Client: The target is an acetyltransferase from Halobacteria, and its site mixes acidic side chains, which are costly to strip of water, with aromatic and aliphatic patches. How does a 93-residue minibinder deal with both?

Target: MSRPTFIECDRLELKPPEEDDIEFLREGVNHPKVRQYISLFSTPYTEDRYRDELWPREHDGDNVSLLVIPNDGDFSGEPIGSVQLYPIIHTDGYANFGVWFHPKAWGEGYALEASAHLFEYGFQDLRLHRISATTMAPNEDSTSLCERLGFVHEGTARQAQFANGEYVDVERYGLLAEEWEGTSEVLET

Starting binder: MFFMMDERALNYAKFKVAVYKLLKARFPGLTDPADIFAAFRDLYYNDREAARRIYKEARDQLRAAGIELDLEKNKKALFGSVGVDPFDPEFDD

Modelled complex:
Amino acid sequence: MSRPTFIECDRLELKPPEEDDIEFLREGVNHPKVRQYISLFSTPYTEDRYRDELWPREHDGDNVSLLVIPNDGDFSGEPIGSVQLYPIIHTDGYANFGVWFHPKAWGEGYALEASAHLFEYGFQDLRLHRISATTMAPNEDSTSLCERLGFVHEGTARQAQFANGEYVDVERYGLLAEEWEGTSEVLET
Amino acid sequence: MFFMMDERALNYAKFKVAVYKLLKARFPGLTDPADIFAAFRDLYYNDREAARRIYKEARDQLRAAGIELDLEKNKKALFGSVGVDPFDPEFDD
């Protein structure tokens, strides 16, 4: 059964997840390389646990969570990651940005492409005023993504999380609607 | 390595799941998560005290589990998402 396309990108389509996608999403939260920078996913997610604790949030007006699905190449038609705005606080014009990609799809520029189109939707269609993000300092790819999306660094929570045997800084970012340069500009760099 | 998730957003997610489970237990005939969250909106308008009890119980469960909640942001997010007044003072702590 095909998923409807919610946002059409250049090499990608962003589509709402369906029940058949639970196994892909569950693989992500269990994957050692994906979860290493999320301390709250330190315990395994069985299918039942995922369905009980994480799946219900996918079906609500405070969440735009979309599978990233390439439209050509080796993974054409298959999910390779997820991008989200969550939670959305409509009265404040605010959302938090989340993203993960399966390691099989790293290094192809997919995160930047998917995220830029998500932000265009968020600023234009949802009329967001501000999108926020955080990264663990050792996660250089996420820091680079935030910089390329045009985020402004707003502060450091010193040694606020634990990863790879040590306490690490957490970097905080914000992006205002007036600072958003548009998808075409972001992707040209 | 492209994984970014704010702990406060994850704690809100846990709060929302607690609300969902309480609603599902109260309305066992509803199976679609969207219908289950719509039931909170219906309680809000038709049995406000029942809505308050579900909200408070979810909050208390997470506090008992040691999970920090931003109560004002959580109320704004949940209530906005289900289409009820995010500024309703009857749900302030």
């Amino acid at each position: 059964m095909s998923r409807p396309t919610f946002i059409e990108c250049d090499r990608l389509e962003l589509k709402p997840p369906e029940e058949d996608d639970i196994e892909f999403l569950r693989e992500g939260v269990n994957h050692p390389k994906v979860r290493q920078y999320i301390s709250l996913f330190s315990t395994p997610y069985t299918e039942d646990r995922y369905r009980d604790e994480l799946w219900p949030r996918e079906h609500d007006g405070d969440n735009v969570s979309l599978l990233v699905i390439p439209n050509d190449g080796d993974f054409s038609g298959e999910p390779i990651g997820s991008v989200q705005l969550y939670p959305i606080i409509h009265t404040d014009g605010y959302a938090n940005f989340g993203v993960w990609f399966h390691p099989k799809a790293w290094g192809e520029g997919y995160a930047l492409e998917a995220s830029a189109h998500l932000f265009e939707y968020g600023f234009q269609d949802l009329r967001l005023h501000r999108i926020s993000a955080t990264t663990m300092a050792p996660n250089e790819d996420s820091t680079s993504l935030c910089e390329r999306l045009g985020f402004v660094h707003e502060g450091t929570a010193r040694q606020a999380q634990f990863a790879n045997g040590e306490y690490v800084d957490v970097e905080r970012y914000g992006l205002l609607a007036e600072e958003w340069e548009g998808t075409s500009e972001v992707l040209e760099t | 390595m492209f994984f970014m998730m704010d702990e406060r957003a994850l704690n809100y997610a846990k709060f929302k799941v607690a609300v969902y489970k309480l609603l599902k237990a109260r309305f066992p005939g509803l199976t679609d998560p969207a219908d289950i969250f719509a039931a909170f909106r219906d309680l809000y308008y038709n049995d406000r005290e029942a809505a308050r009890r579900i909200y408070k119980e979810a909050r208390d469960q997470l506090r008992a589990a040691g999970i920090e909640l931003d109560l004002e942001k959580n109320k704004k997010a949940l209530f906005g998402s289900v289409g009820v007044d995010p500024f309703d003072p009857e749900f302030d702590d």

Consultant: It starts with a hydrophobic N-terminal loop lying against the target's strands, while helix 1 offers both nonpolar side chains and lysines. Every structure and binding verdict here is computed rather than measured.

Client: The first candidate changes alanine 9 to methionine and tyrosine 12 to alanine, both in helix 1. Each original residue touches target Tyr86, and Tyr12 also meets Pro87 and hydrogen-bonds to Asp62. How does the interaction change?

Consultant: It is predicted to be greatly diminished, with no reliable placement of the binder. Crowding by methionine or loss of the tyrosine could be responsible. The starting design remains the baseline.

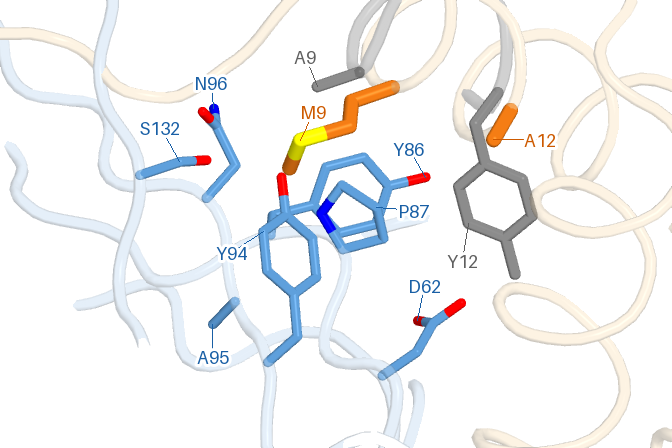
Alanine 9 to methionine and tyrosine 12 to alanine, laid onto the earlier pose, with old side chains gray, new ones orange and target residues, including Asp62, Tyr86 and Pro87, blue. Each close-up shows one of several predicted models, with close polar atoms joined by dashes; a bond that most other predictions lack is treated as absent in the text.

Client: Would you keep lysine 16 to histidine with alanine 77 to valine? Lys16, in helix 1, forms salt bridges with target Asp60 and Asp62. Ala77, in helix 4, only grazes target Asp62 and Pro87 through Ile89.

Consultant: Drop the pair; predicted binding suffers badly. No dependable complex emerges. A mostly neutral histidine would probably weaken those salt bridges, but its effect can't be separated from the valine's.

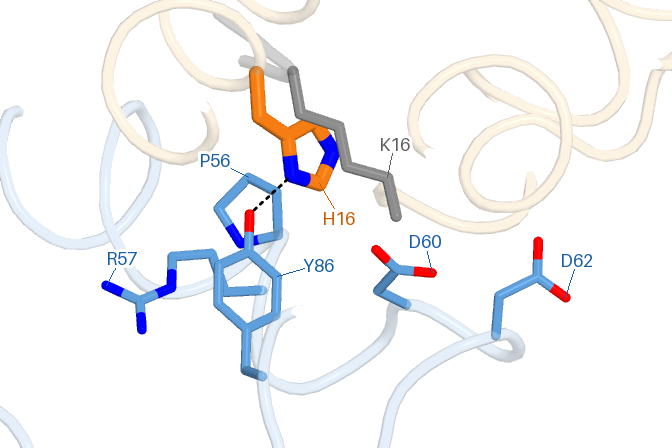
Lysine 16 to histidine, near target Asp60 and Asp62.

Client: What happens to affinity with alanine 77 to valine alone, at that same glancing contact?

Consultant: Predicted affinity falls sharply, again without a credible pose, so valine is enough to do the damage. Its branch next to the backbone may suit the helix or the available space poorly.

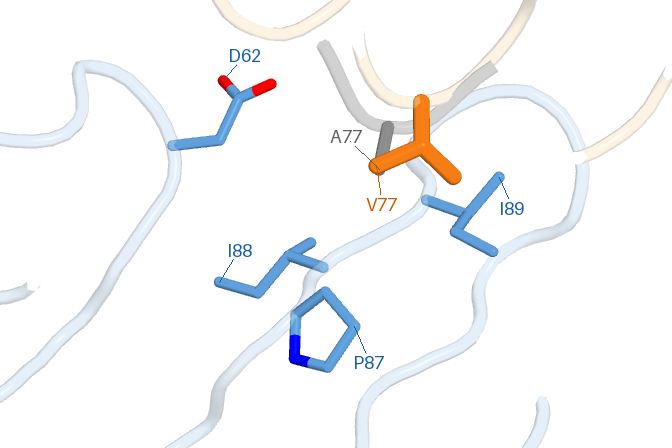
Alanine 77 to valine, beside target Asp62, Pro87, Ile88 and Ile89.

Client: In helix 1, Ala13 rests against target Tyr86. How does alanine 13 to phenylalanine alter the interaction?

Consultant: The modelled interaction is enhanced, and this becomes the baseline. The ring keeps Tyr86 and reaches target Leu40, Glu53, Leu54 and Arg57, probably filling space that alanine leaves empty. The binder also shifts, rearranging its N-terminal contacts.

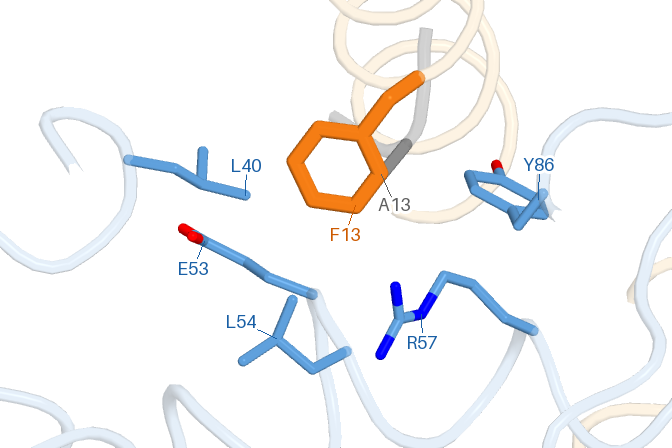
Alanine 13 to phenylalanine, among target Leu40, Leu54, Arg57 and Tyr86.

Client: Binder Phe3, in the N-terminal loop, now touches target Gln84 and Gly98. Keep or drop phenylalanine 3 to methionine?

Consultant: Either way; predicted binding hardly shifts, so the baseline stands. Methionine lies against target residues including Phe97, Leu145 and Cys146, with a backbone hydrogen bond to Val99. It seems to trade one hydrophobic fit for another.

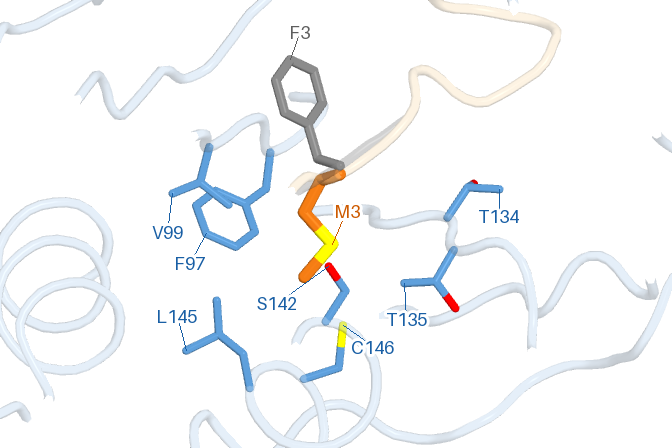
Phenylalanine 3 to methionine, with target Phe97, Val99, Leu145 and Cys146.

Client: Binder Ser81 sits in a loop and has no lasting target contact. What does serine 81 to glycine do to affinity?

Consultant: Computed affinity rises, and Gly81 is carried forward. It only brushes target Gly61 and His90, but binder Tyr12, Pro33 and Phe37 gain contacts with target Ile89, Trp55 and His59, respectively. Glycine's backbone freedom may let the binder settle better.

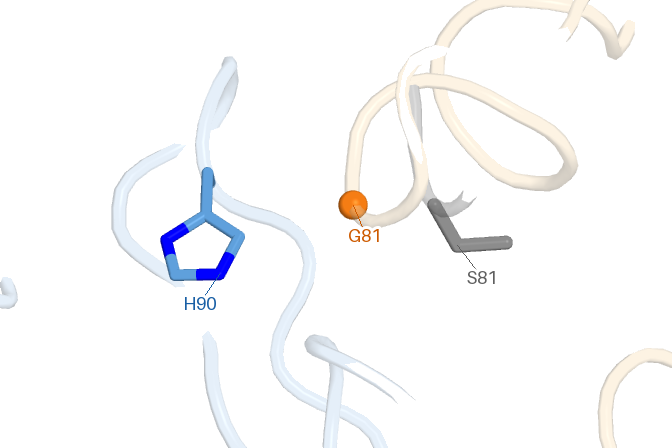
Serine 81 to glycine, near target His90.

Client: Next come phenylalanine 13 to tryptophan and lysine 24 to alanine, in helix 1. Phe13 occupies the patch around target Leu40 and Tyr86, and Lys24 pairs with target Asp52. How does the interaction respond?

Consultant: It is greatly diminished in the prediction, which finds no trustworthy pose. Tryptophan may be too bulky, the lost salt bridge may matter, or both.

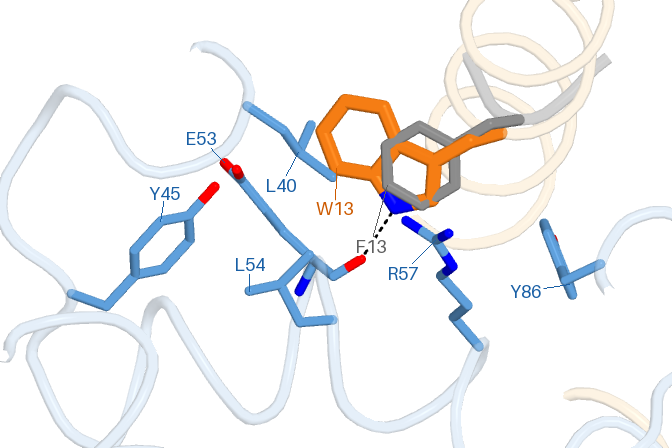
Phenylalanine 13 to tryptophan, with target Leu40, Leu54, Arg57 and Tyr86.

Client: Would you keep methionine 4 to glutamate? This loop methionine touches target Thr134, Thr135, Met136 and Val170, and its backbone bonds to Asn96.

Consultant: It makes little difference to predicted binding, so Met4 stays. Glutamate hydrogen-bonds to target Ser39 and Gln161, and its backbone pairs with Thr134. Those polar contacts plausibly offset the lost packing.

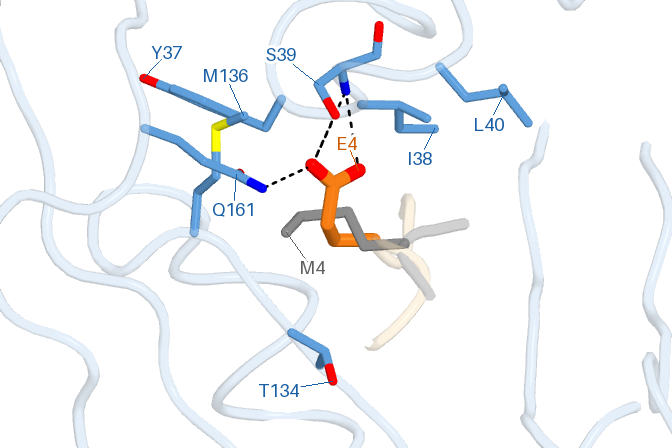
Methionine 4 to glutamate, near target Ser39, Thr134 and Gln161.

Client: Binder Tyr12 hydrogen-bonds to target Asp62 and lies against Tyr86, Pro87 and Ile89. What happens to affinity with tyrosine 12 to methionine?

Consultant: Predicted affinity holds steady, and the baseline is unchanged. Methionine retains only Ile89, while binder Gly81 gains a backbone hydrogen bond to target Gly61. The tyrosine's hydrogen bond appears dispensable here.

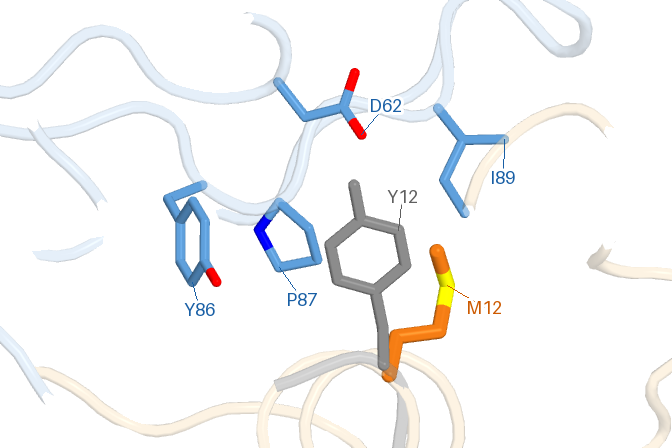
Tyrosine 12 to methionine, with target Asp62, Tyr86, Pro87 and Ile89.

Client: How do alanine 34 to serine and alanine 77 to methionine together affect the interaction? Ala34, in helix 2, touches target His59, and Ala77 now touches target Ile89.

Consultant: They leave the modelled interaction essentially unaltered, and neither is adopted. Serine only skims His59, and methionine keeps Ile89. Unless the effects cancel, position 77 can accommodate a long, flexible side chain.

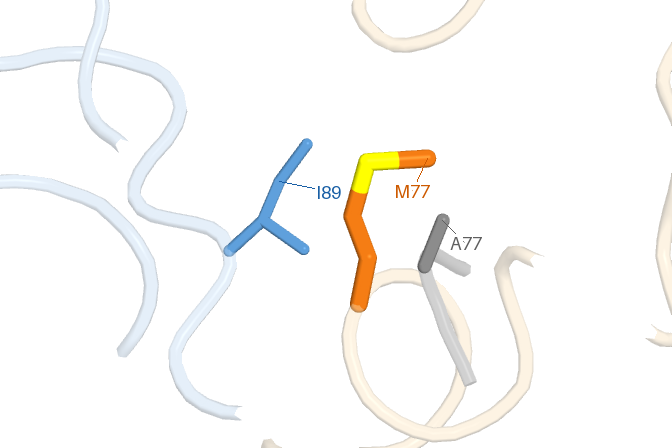
Alanine 77 to methionine, beside target Ile89.

Client: In this baseline, binder Phe3 contacts target Ile38, Phe41, Gln84 and Gly98. Is phenylalanine 3 to alanine one to keep?

Consultant: Drop it; binding is expected to suffer. Alanine touches just target Phe97, and binder Tyr12 loses its hold on target Asp62. A methyl group probably buries too little surface.

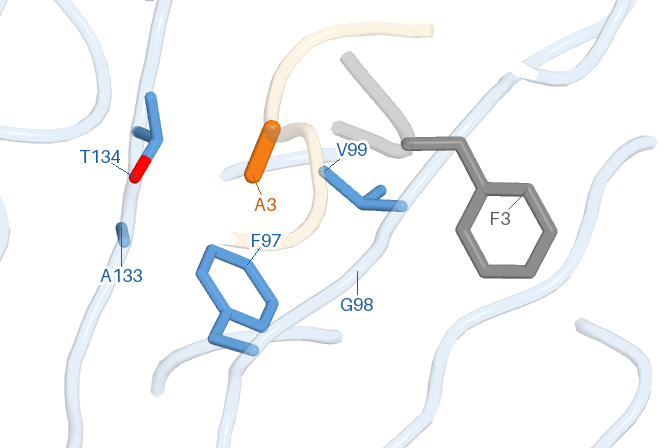
Phenylalanine 3 to alanine, with the old binder laid onto the new pose near target Phe97, Gly98 and Val99.

Client: What about affinity with tyrosine 45 to phenylalanine in helix 2 and lysine 73 to phenylalanine in helix 4? Neither original residue consistently touches the target.

Consultant: Predicted affinity rises, and both join the baseline. Phe73 settles against target Pro87, Ile89 and Tyr94, while Phe45 still makes no regular contact. The backbone of binder Met5 also gains a hydrogen bond to target Thr134. Hydrophobic burial by Phe73 is the likelier explanation, though neither substitution is tested alone.

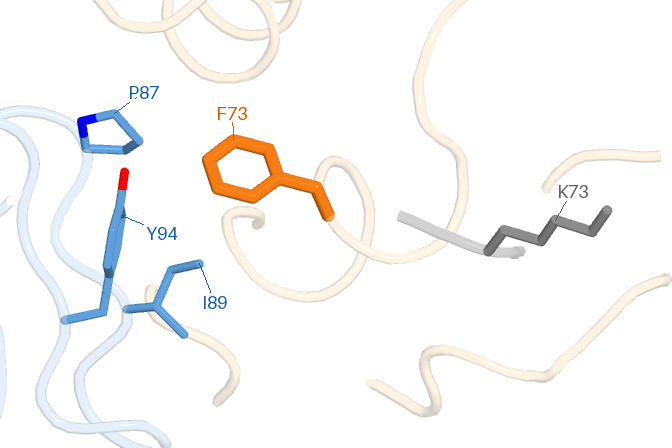
Lysine 73 to phenylalanine, with the old binder laid onto the new pose beside target Pro87, Ile89 and Tyr94.

Client: Consider phenylalanine 2 to asparagine with tyrosine 20 to leucine. Loop residue Phe2 touches target Val34, Ile38 and Trp106, and Tyr20, in helix 1, touches target Asp52 and Pro56. What becomes of the interaction?

Consultant: It is predicted to weaken greatly. Asparagine hydrogen-bonds to the backbone of target Lys33 and Val34 but loses Trp106, and leucine keeps only Pro56. The new polar bonds apparently fail to replace aromatic packing, though either substitution could dominate.

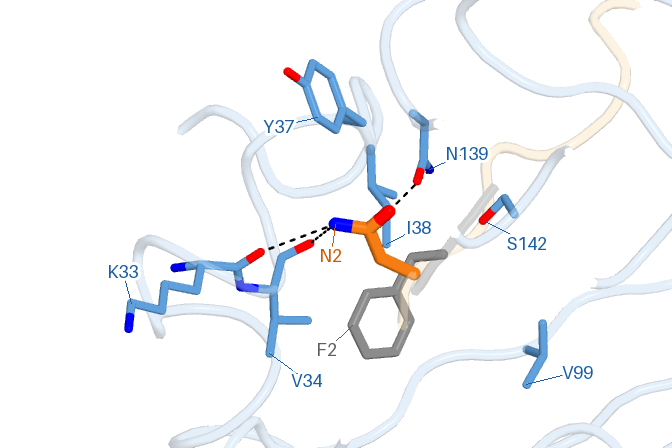
Phenylalanine 2 to asparagine, near target Lys33, Val34 and Ile38.

Client: Binder Phe3 now sits against target Gly98, Val99, Thr135 and Ser142. Would you keep phenylalanine 3 to methionine on this baseline?

Consultant: Drop it; this time predicted binding suffers. Methionine keeps those partners and adds target Phe97, Ala133 and Cys146, so local contacts don't explain the decline. Farther away, binder Gly80 loses its backbone hydrogen bond to target His90, which may contribute.

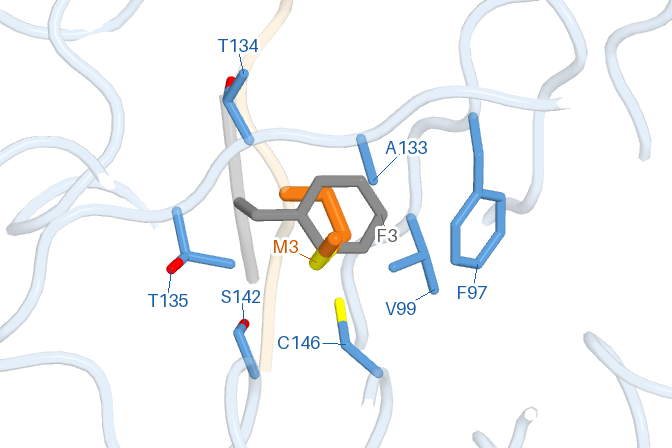
Phenylalanine 3 to methionine, among target Phe97, Val99, Thr135 and Cys146.

Client: And affinity when phenylalanine 3 to methionine comes with methionine 4 to asparagine? Met4 currently touches target Met136.

Consultant: Computed affinity falls. Asparagine hydrogen-bonds to target Ser39 and Gln161, Met3 sits much as before, and the Gly80 bond is again missing. Since Met3 alone also does worse, asparagine need not be harmful, but it offers no rescue.

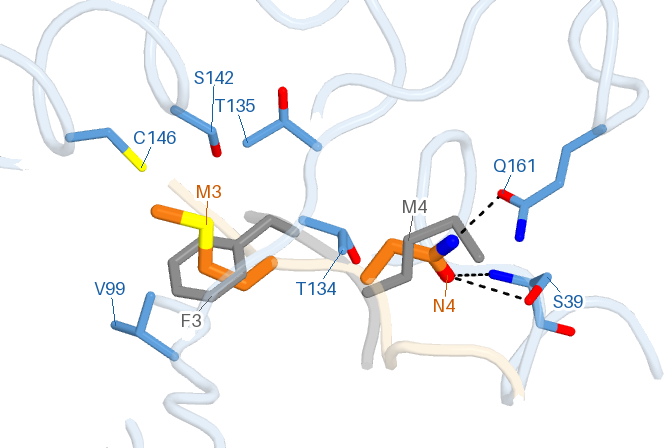
Phenylalanine 3 to methionine and methionine 4 to asparagine, with target Ser39, Val99, Thr134 and Gln161.

Client: Binder Glu7, early in helix 1, has no regular partner on the target. How does glutamate 7 to proline alter the interaction?

Consultant: The predicted interaction is diminished. Proline finds no partner either, and the bond from binder Gly80 to target His90 disappears. An indirect effect of the stiffer backbone is possible, but the contacts don't settle it.

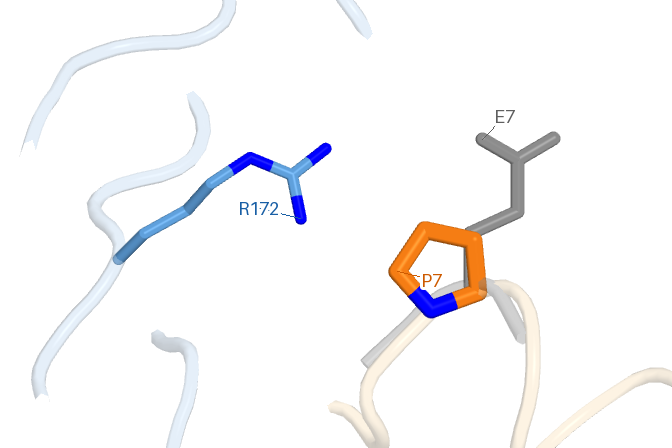
Glutamate 7 to proline, with target Arg172.

Client: Binder Ala77 now rests on target Pro87 and Ile89. Keep or drop alanine 77 to isoleucine?

Consultant: Drop it; modelled binding suffers. Isoleucine adds target Asp62, but binder Ala9, Phe37 and Gly80 lose their respective contacts with target Asn96, Asp60 and His90. With valine also unfavorable and methionine tolerated, albeit on different baselines, branching near the backbone looks more troublesome than size.

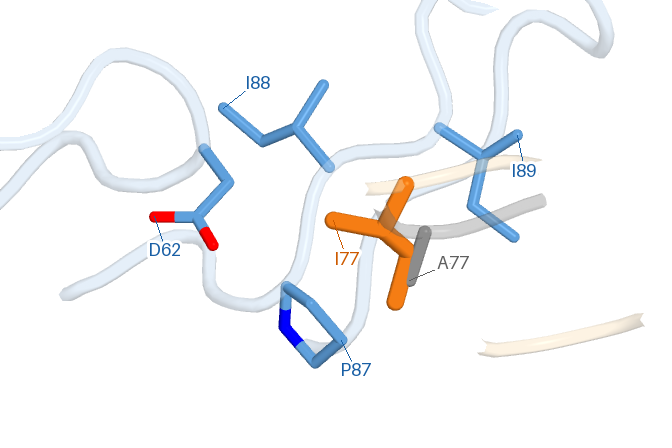
Alanine 77 to isoleucine, beside target Asp62, Pro87 and Ile89.

Client: Which design comes out best overall?

Consultant: The one combining alanine 13 to phenylalanine, serine 81 to glycine, tyrosine 45 to phenylalanine and lysine 73 to phenylalanine. It is predicted to bind far better than the start, with a confidently modelled interface.

Final binder: MFFMMDERALNYFKFKVAVYKLLKARFPGLTDPADIFAAFRDLYFNDREAARRIYKEARDQLRAAGIELDLEFNKKALFGGVGVDPFDPEFDD

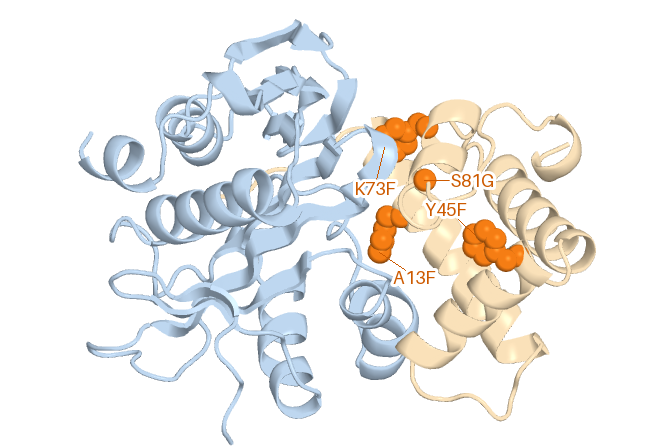
The whole final complex, with the target pale blue, the binder pale orange and side chains that differ from the start as orange spheres.

Client: So what does this target want from a binder?

Consultant: The predictions favor aromatic side chains on its nonpolar patches. The clearest case is binder Phe13, against target Leu40, Leu54 and Tyr86. Binder position 3 also favors phenylalanine, with alanine worse and methionine at best equal. Phe73, on target Pro87, Ile89 and Tyr94, looks useful, as do binder Phe2 and Tyr20, though their evidence comes from paired substitutions. The favored design also keeps Lys16, Lys21, Lys24 and Lys76 opposite target Asp60, Glu53, Asp52 and Asp92, but no candidate isolates those salt bridges.

Elsewhere on the binder, the predictions favor glycine at 81 and retaining alanine at 77, and they tolerate glutamate at 4 or methionine at 12. They argue against valine or isoleucine at 77 and proline at 7, and leave tryptophan at 13 suspect. Extra contacts at one position don't reliably improve predicted binding, so judge each substitution by what happens across the whole interface.